# Designing a minibinder against the head-to-tail stopper

The target is the head-to-tail stopper protein.

Target sequence: MFPTPENNTIKHITREKIGENALGQPVYAEQPTIRERAVYGWRPKLARDGATAALDGRTITELYLLMPEGDYADGDVIELPDGKQYTVQGDVEDFNHGPFGWEPGYRLTMRRVHDGQA

Starting binder sequence: MSREELAKLYKFVDYINAVFMKYKYKAMKSAESNGKMRDEYGQLAMDLLELEDKTFDILVTVNKLIDAIDN

Computed backbone of the complex, before any changes:
Amino acid sequence: MFPTPENNTIKHITREKIGENALGQPVYAEQPTIRERAVYGWRPKLARDGATAALDGRTITELYLLMPEGDYADGDVIELPDGKQYTVQGDVEDFNHGPFGWEPGYRLTMRRVHDGQA
Amino acid sequence: MSREELAKLYKFVDYINAVFMKYKYKAMKSAESNGKMRDEYGQLAMDLLELEDKTFDILVTVNKLIDAIDN
Repeated sequence: MFPTPENNTIKHITREKIGENALGQPVYAEQPTIRERAVYGWRPKLARDGATAALDGRTITELYLLMPEGDYADGDVIELPDGKQYTVQGDVEDFNHGPFGWEPGYRLTMRRVHDGQA
Repeated sequence: MSREELAKLYKFVDYINAVFMKYKYKAMKSAESNGKMRDEYGQLAMDLLELEDKTFDILVTVNKLIDAIDN
């Protein structure tokens, strides 16, 4: 049996800063910028990894995303092939300085919060 | 096993899971683009997918063991 490649293309959704208002607060473009980008894959972030548990009946789903490029920022939105959207949490981890000279790329945490119907 | 040993194992396996995930992807892409060696790259991708899955299972199990120590 020959494995079929999974859809490893995600949508990286950002809003560009277009200026500041009179109070010095950033103003972002109304239309988002959408880039289709290849990624290595994603998996659940486990509690050992610092995953956030639901606290008030809401469900929190956290994933690690593994990517060849590291130019993702806190607050960016990632849409997976199933249409679900996740928000990048914090800085990208650079995984390329581990043992054995392997370069697995970059990893980020992304989170989706929804009403906690079990 | 001690909590310390389990934590070290977790950290190592977490890293190796990422390596398998990357190379499974690269093997799949190589199978798509290399007609002469398509079957060999496909087999490599399947084996790496299995390793990715098994290493994740190890992470789940180690996490449960550490939780049992902590609780």

All structures here are predicted, and every effect on binding is computed from those models rather than measured.

## 1. Asp14Asn

Binder Asp14, in helix 1, forms salt bridges with target Arg43 and Arg107 but lies near the like-charged target Asp49. What happens when a neutral amide replaces it?

Result: The mutation is predicted to impair binding, and the starting design remains the baseline. The mutant cannot be placed reliably on the target. Attraction to the arginines probably outweighs any repulsion from Asp49.

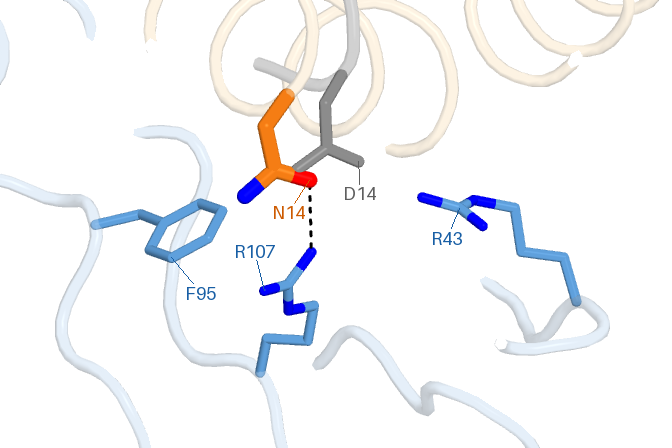
Asp14Asn beside target Arg43, Phe95 and Arg107, with the old side chain gray, the new one orange and target residues blue. In every panel, a dashed line is a polar contact in that particular model; a bond that most other predictions lack is treated as absent in the text.

## 2. Lys24Leu and Met46Tyr

Binder Lys24, in helix 1, grazes target Tyr40, while Met46, in helix 2, rests against target Met1 and Pro3. How do leucine and tyrosine fare?

Result: Together they are predicted to impair binding and are dropped. No dependable binding arrangement emerges. Either the lost charge or the bulky ring could be responsible.

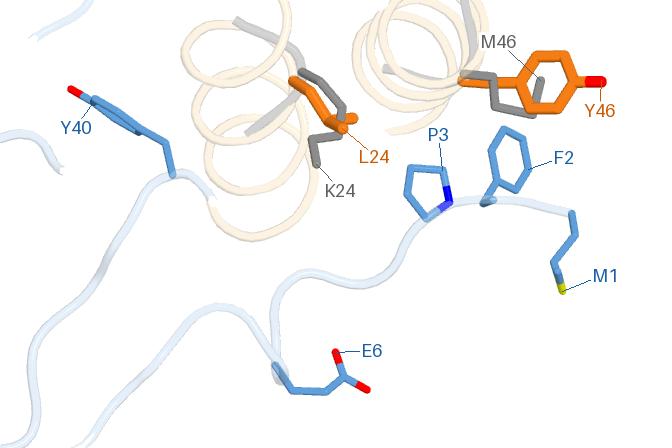
Lys24Leu and Met46Tyr with target Met1, Phe2, Pro3, Glu6 and Tyr40.

## 3. Ala7Glu

Binder Ala7, in helix 1, has no consistent contact with the target. What does a longer, acidic side chain do here?

Result: Predicted binding is essentially unchanged, so the baseline stays. Glu7 forms a salt bridge with target Arg48, perhaps too exposed to water to add much.

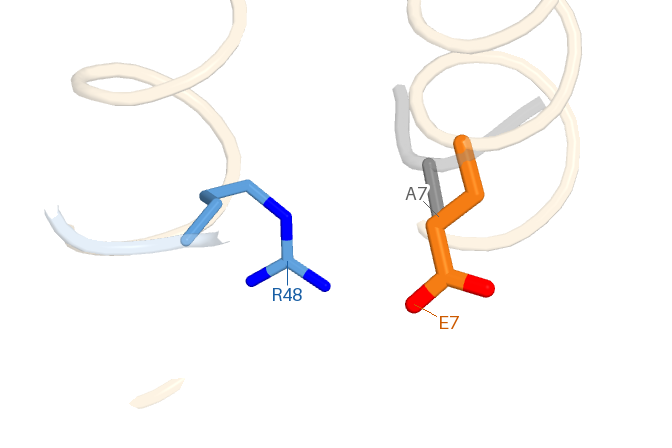
Ala7Glu with target Arg48.

## 4. Ile16Ser

Binder Ile16, in helix 1, only brushes target Trp102. Does a small polar replacement matter?

Result: Binding is predicted to stay about the same, and Ile16 is retained. Ser16 makes no lasting target contact, while binder Tyr15 gains a hydrogen bond to the backbone of target Phe95. The isoleucine contact seems to contribute little.

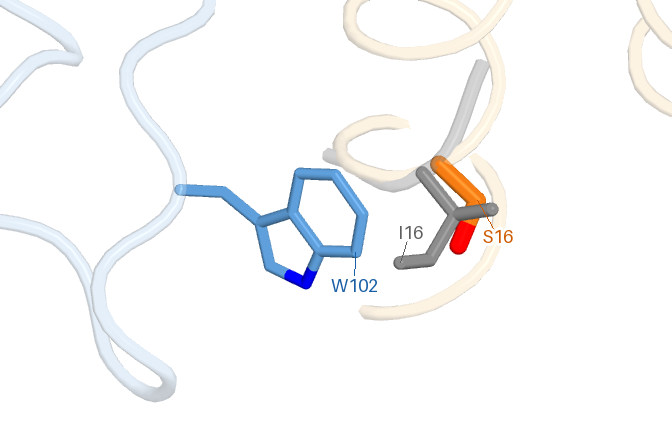
Ile16Ser with target Trp102.

## 5. Lys54Met and Thr61Val

Neither Lys54 nor Thr61, both in binder helix 2, engages the target consistently. What follows when both become hydrophobic?

Result: The pair is predicted to improve binding, and this mutant becomes the baseline. Neither new residue holds a target contact, so contacts do not explain the gain. An effect on the binder's own fold is possible.

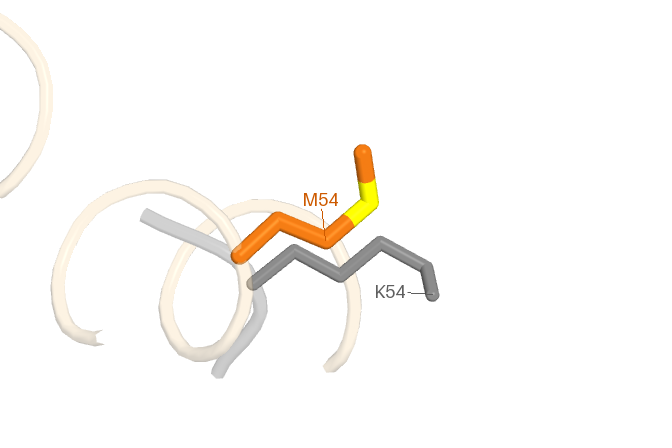
Lys54Met, with no target residue close enough to draw.

## 6. Ala18Met and Asp67Ser

Binder Ala18, in helix 1, nestles against target Leu66, Phe95 and Pro104, and Asp67, in helix 2, forms a salt bridge with target Arg48. What if the first grows and the second loses its charge?

Result: These mutations are predicted to impair binding, and neither is kept. Met18 retains alanine's partners and reaches target Arg107, while Ser67 loses the salt bridge. Target Leu46 now meets binder Asn63 instead of Val60. Crowding, the lost charge pair or both may be to blame.

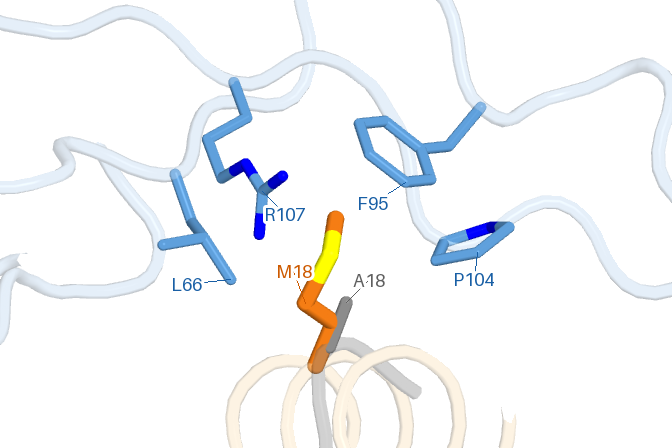
Ala18Met with target Leu66, Phe95, Pro104 and Arg107.

## 7. Ala7Glu

Binder Ala7 still lacks a regular target partner. How does glutamate fare on the baseline carrying Met54 and Val61?

Result: This time it is predicted to improve binding and joins the baseline. Glu7 only skims target Arg48. Binder Asn63 gains contact with target Leu46, while binder Asn17 and Met21 lose theirs with target Arg43. Charge attraction may help, but the contacts do not explain why this outcome differs from the earlier one.

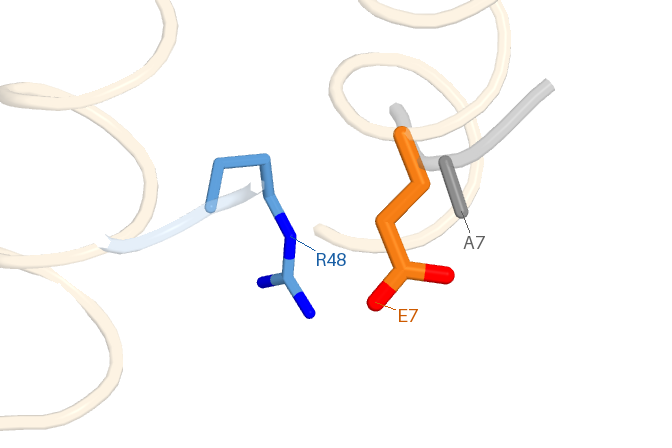
Ala7Glu near target Arg48.

## 8. Arg38Gln and Gly42Ser

In binder helix 2, Arg38 lies against target Phe2, which Gly42 just reaches. What comes of shortening one and enlarging the other?

Result: The change is predicted to impair binding, so the baseline stands. Gln38 loses hold of target Phe2, although binder Ser42 and Met46 now lean on it. These contacts may be poor substitutes for arginine, whose flat, charged group suits an aromatic ring.

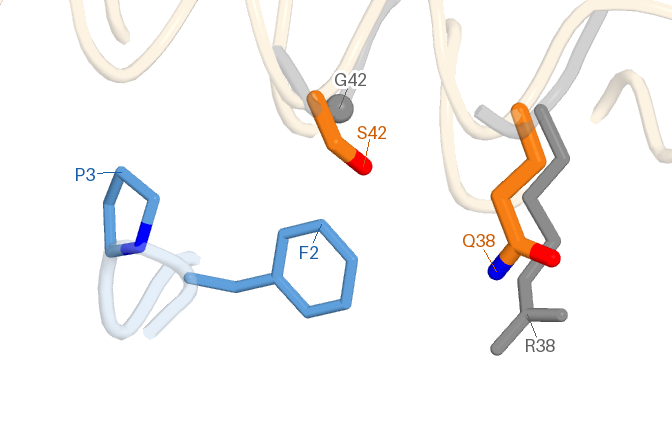
Arg38Gln and Gly42Ser with target Phe2 and Pro3.

## 9. Glu7Tyr and Lys24Tyr

Binder Glu7 lightly touches target Arg48, and binder Lys24 now forms a salt bridge with target Glu6. What do tyrosines do in their places?

Result: They are predicted to impair binding severely and are discarded. The model finds no convincing placement for this mutant. Losing charges that complement the target is a plausible cause, but the two mutations cannot be separated.

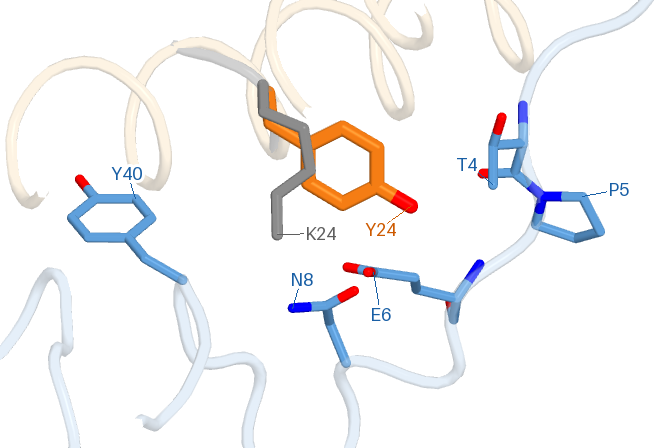
Lys24Tyr, overlaid on the baseline's pose, with target Thr4, Pro5, Glu6, Asn8 and Tyr40.

## 10. Ala18Met and Met46Lys

Binder Ala18 sits against target Leu66, Phe95 and Pro104, whereas binder Met46 has no persistent target contact in this baseline. How does added bulk at 18 combine with positive charge at 46?

Result: The combination is predicted to impair binding and is not carried forward. Met18 again adds target Arg107, and Lys46 finds no partner. Binder Asn17 and Met21 regain target Arg43, but binder Tyr10 loses target Arg48 and Asp49. The larger residue 18 may shift helix 1.

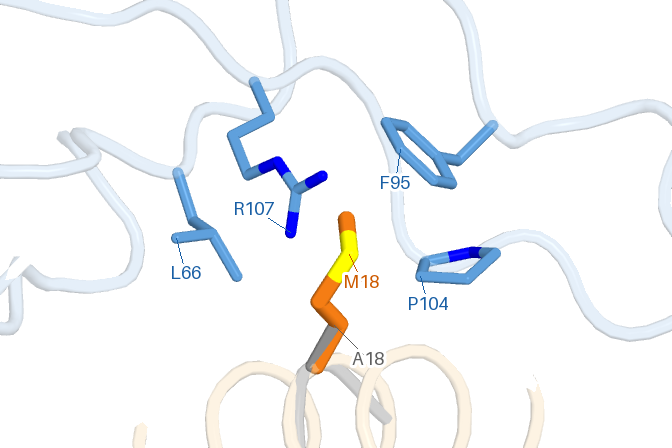
Ala18Met among target Leu66, Phe95, Pro104 and Arg107.

## 11. Gln43Glu and Met46Lys

Gln43 and Met46, in binder helix 2, make no sustained target contact. What happens when both become charged?

Result: Binding is predicted to be impaired, leaving the baseline in place. Neither new side chain engages the target, and binder Asn63 loses its hydrogen bond to the backbone of target Arg48. The effect appears indirect, and its cause is unclear.

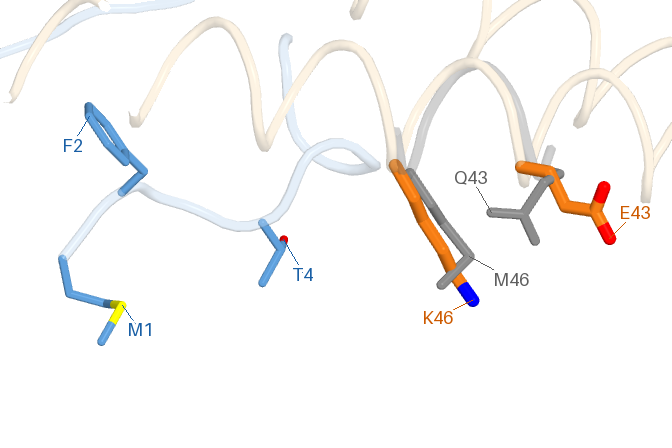
Gln43Glu and Met46Lys with target Met1, Phe2 and Thr4.

## 12. Tyr15Trp and Val19Ile

In helix 1, binder Tyr15 contacts target Phe100, Trp102 and Pro104 and hydrogen-bonds to the Trp102 backbone. Binder Val19 also meets Trp102 and Pro104. How does this target loop receive larger side chains?

Result: A large impairment of binding is predicted, and both mutations are dropped. Trp15 trades the hydrogen bond for one to the target Phe95 backbone and lies against target Phe95, Gly98, Trp102 and Pro104. Ile19 keeps valine's partners. The loop may need a particular shape more than extra hydrophobic bulk.

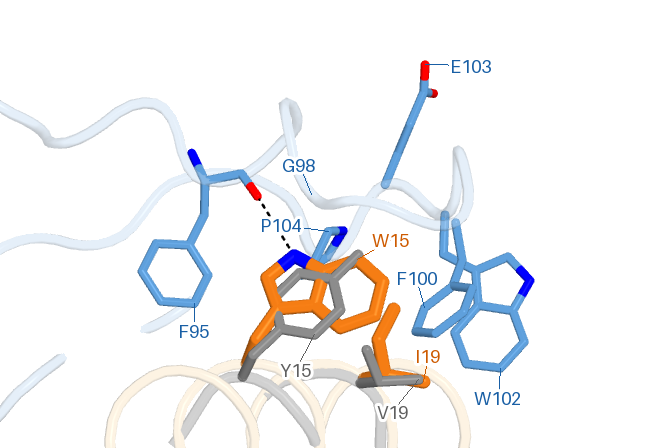
Tyr15Trp and Val19Ile with target Phe95, Gly98, Phe100, Trp102, Glu103 and Pro104.

## 13. Ala18Met

Binder Ala18 touches target Leu66, Phe95 and Pro104. What does methionine do on its own?

Result: Alone, it is predicted to impair binding, so alanine stays. Met18 contacts target Leu66, Phe95 and Arg107 but loses Pro104. All three mutants carrying it fare worse, suggesting a hollow that suits a methyl group better than a long chain.

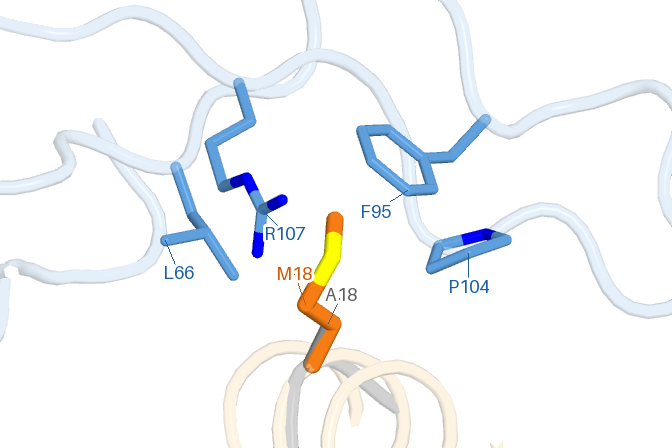
Ala18Met beside target Leu66, Phe95, Pro104 and Arg107.

## 14. Lys22Leu and Gly42Asn

Binder Lys22, in helix 1, runs along target Tyr40 and Pro104 and hydrogen-bonds to the backbone of target Glu103. Binder Gly42 grazes target Phe2. What is the effect of leucine and asparagine here?

Result: The pair is predicted to impair binding greatly and is set aside. No trustworthy complex is obtained. Leucine's side chain cannot donate the hydrogen bond, though crowding by Asn42 could also contribute.

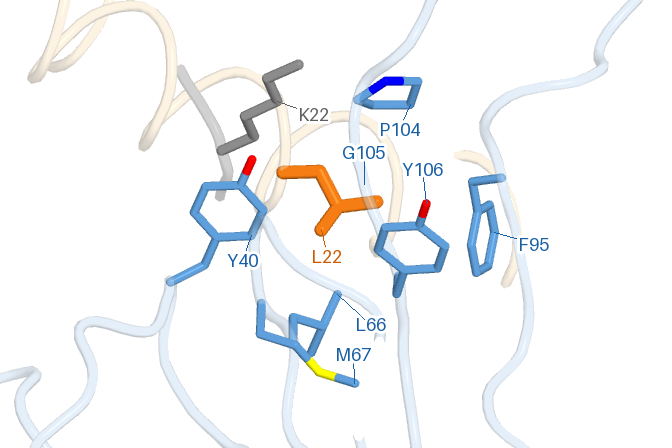
Lys22Leu with target Tyr40, Leu66, Met67, Phe95, Pro104, Gly105 and Tyr106.

## 15. Lys22Arg

Binder Lys22 spans target Tyr40, Pro104 and the Glu103 backbone. What happens with another positively charged residue?

Result: Arginine is predicted to impair binding sharply, and the baseline keeps lysine. Arg22 preserves those contacts and adds packing against target Glu103, while binder Lys24 loses its salt bridge to target Glu6. The contacts hardly explain so large a drop, but positive charge alone seems insufficient.

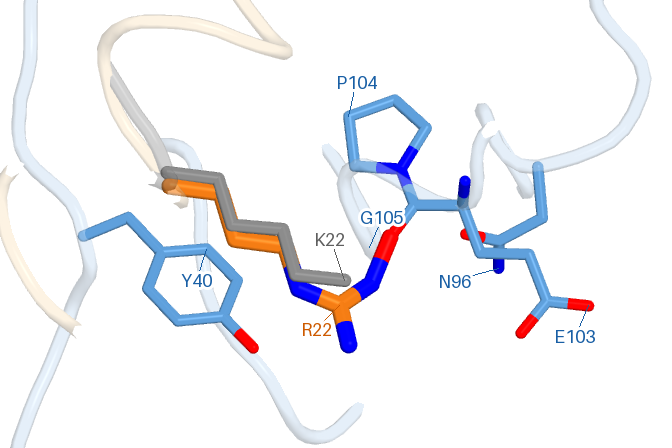
Lys22Arg with target Tyr40, Asn96, Glu103, Pro104 and Gly105.

## 16. Lys11Glu and Lys22Trp

Binder Lys11, in helix 1, has no stable target contact, while binder Lys22 meets target Tyr40, Glu103 and Pro104. What do a charge reversal and an indole ring bring?

Result: Together they are predicted to improve binding, giving a new baseline. Trp22 keeps the hydrogen bond to the target Glu103 backbone and fits against target Tyr40, Trp102, Glu103 and Pro104. Glu11 finds no partner. Binder Glu7 gains a salt bridge with target Arg48, and binder Tyr15 moves its hydrogen bond from the backbone of target Trp102 to that of Phe95. Binder Tyr10 and Lys24 lose target Leu46 and Glu6, respectively. Tryptophan may help by combining a donor with a broad nonpolar face, but neither mutation is tested alone.

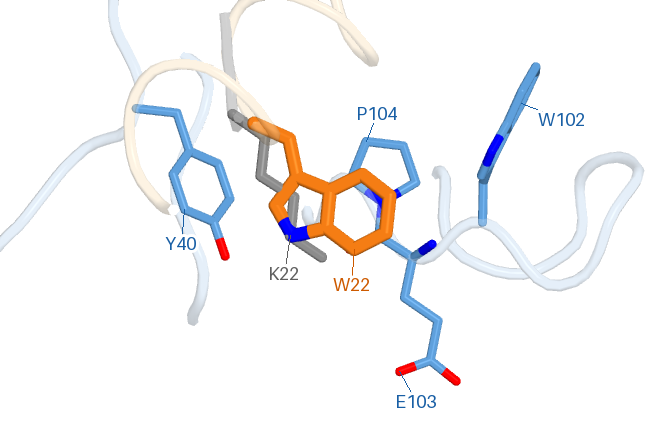
Lys22Trp with target Tyr40, Trp102, Glu103 and Pro104.

## What this target wants from a binder

The best design carries Ala7Glu, Lys11Glu, Lys22Trp, Lys54Met and Thr61Val. It is predicted to bind far better than the start, with a confidently modelled interface.

Final binder sequence: MSREELEKLYEFVDYINAVFMWYKYKAMKSAESNGKMRDEYGQLAMDLLELEDMTFDILVVVNKLIDAIDN

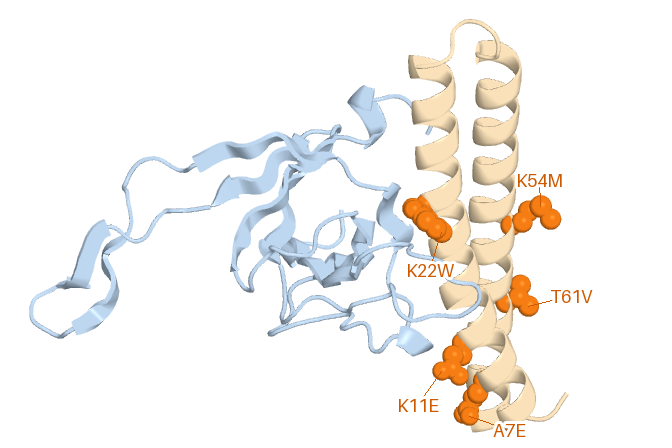
The whole final complex, with the target pale blue, the binder pale orange and side chains that differ from the start as orange spheres.

The predictions favor an interface carried mainly by binder helix 1. It has an acid at 14 for target Arg43 and Arg107, a small residue at 18 against target Leu66 and Phe95, and Tyr15 and Val19 along the target's Trp102 loop. Tryptophan at 22 is favored in company with Glu11, and glutamate at 7, facing target Arg48, helps in one of two backgrounds.

In the model, binder Met21 and Tyr25 cover target Tyr40, while Phe56, Val60, Asn63 and Ile66 of binder helix 2 line the target stretch from Arg43 to Arg48, although none of these is mutated. Hydrophobic residues at binder positions 54 and 61 are favored as a pair despite lacking target contacts.

The predictions argue against asparagine at 14, methionine at 18 and arginine at 22. On the weaker evidence of paired mutations, they also discourage enlarging 15 and 19 together or making the tested replacements at binder Lys24, Arg38, Gly42 and Met46.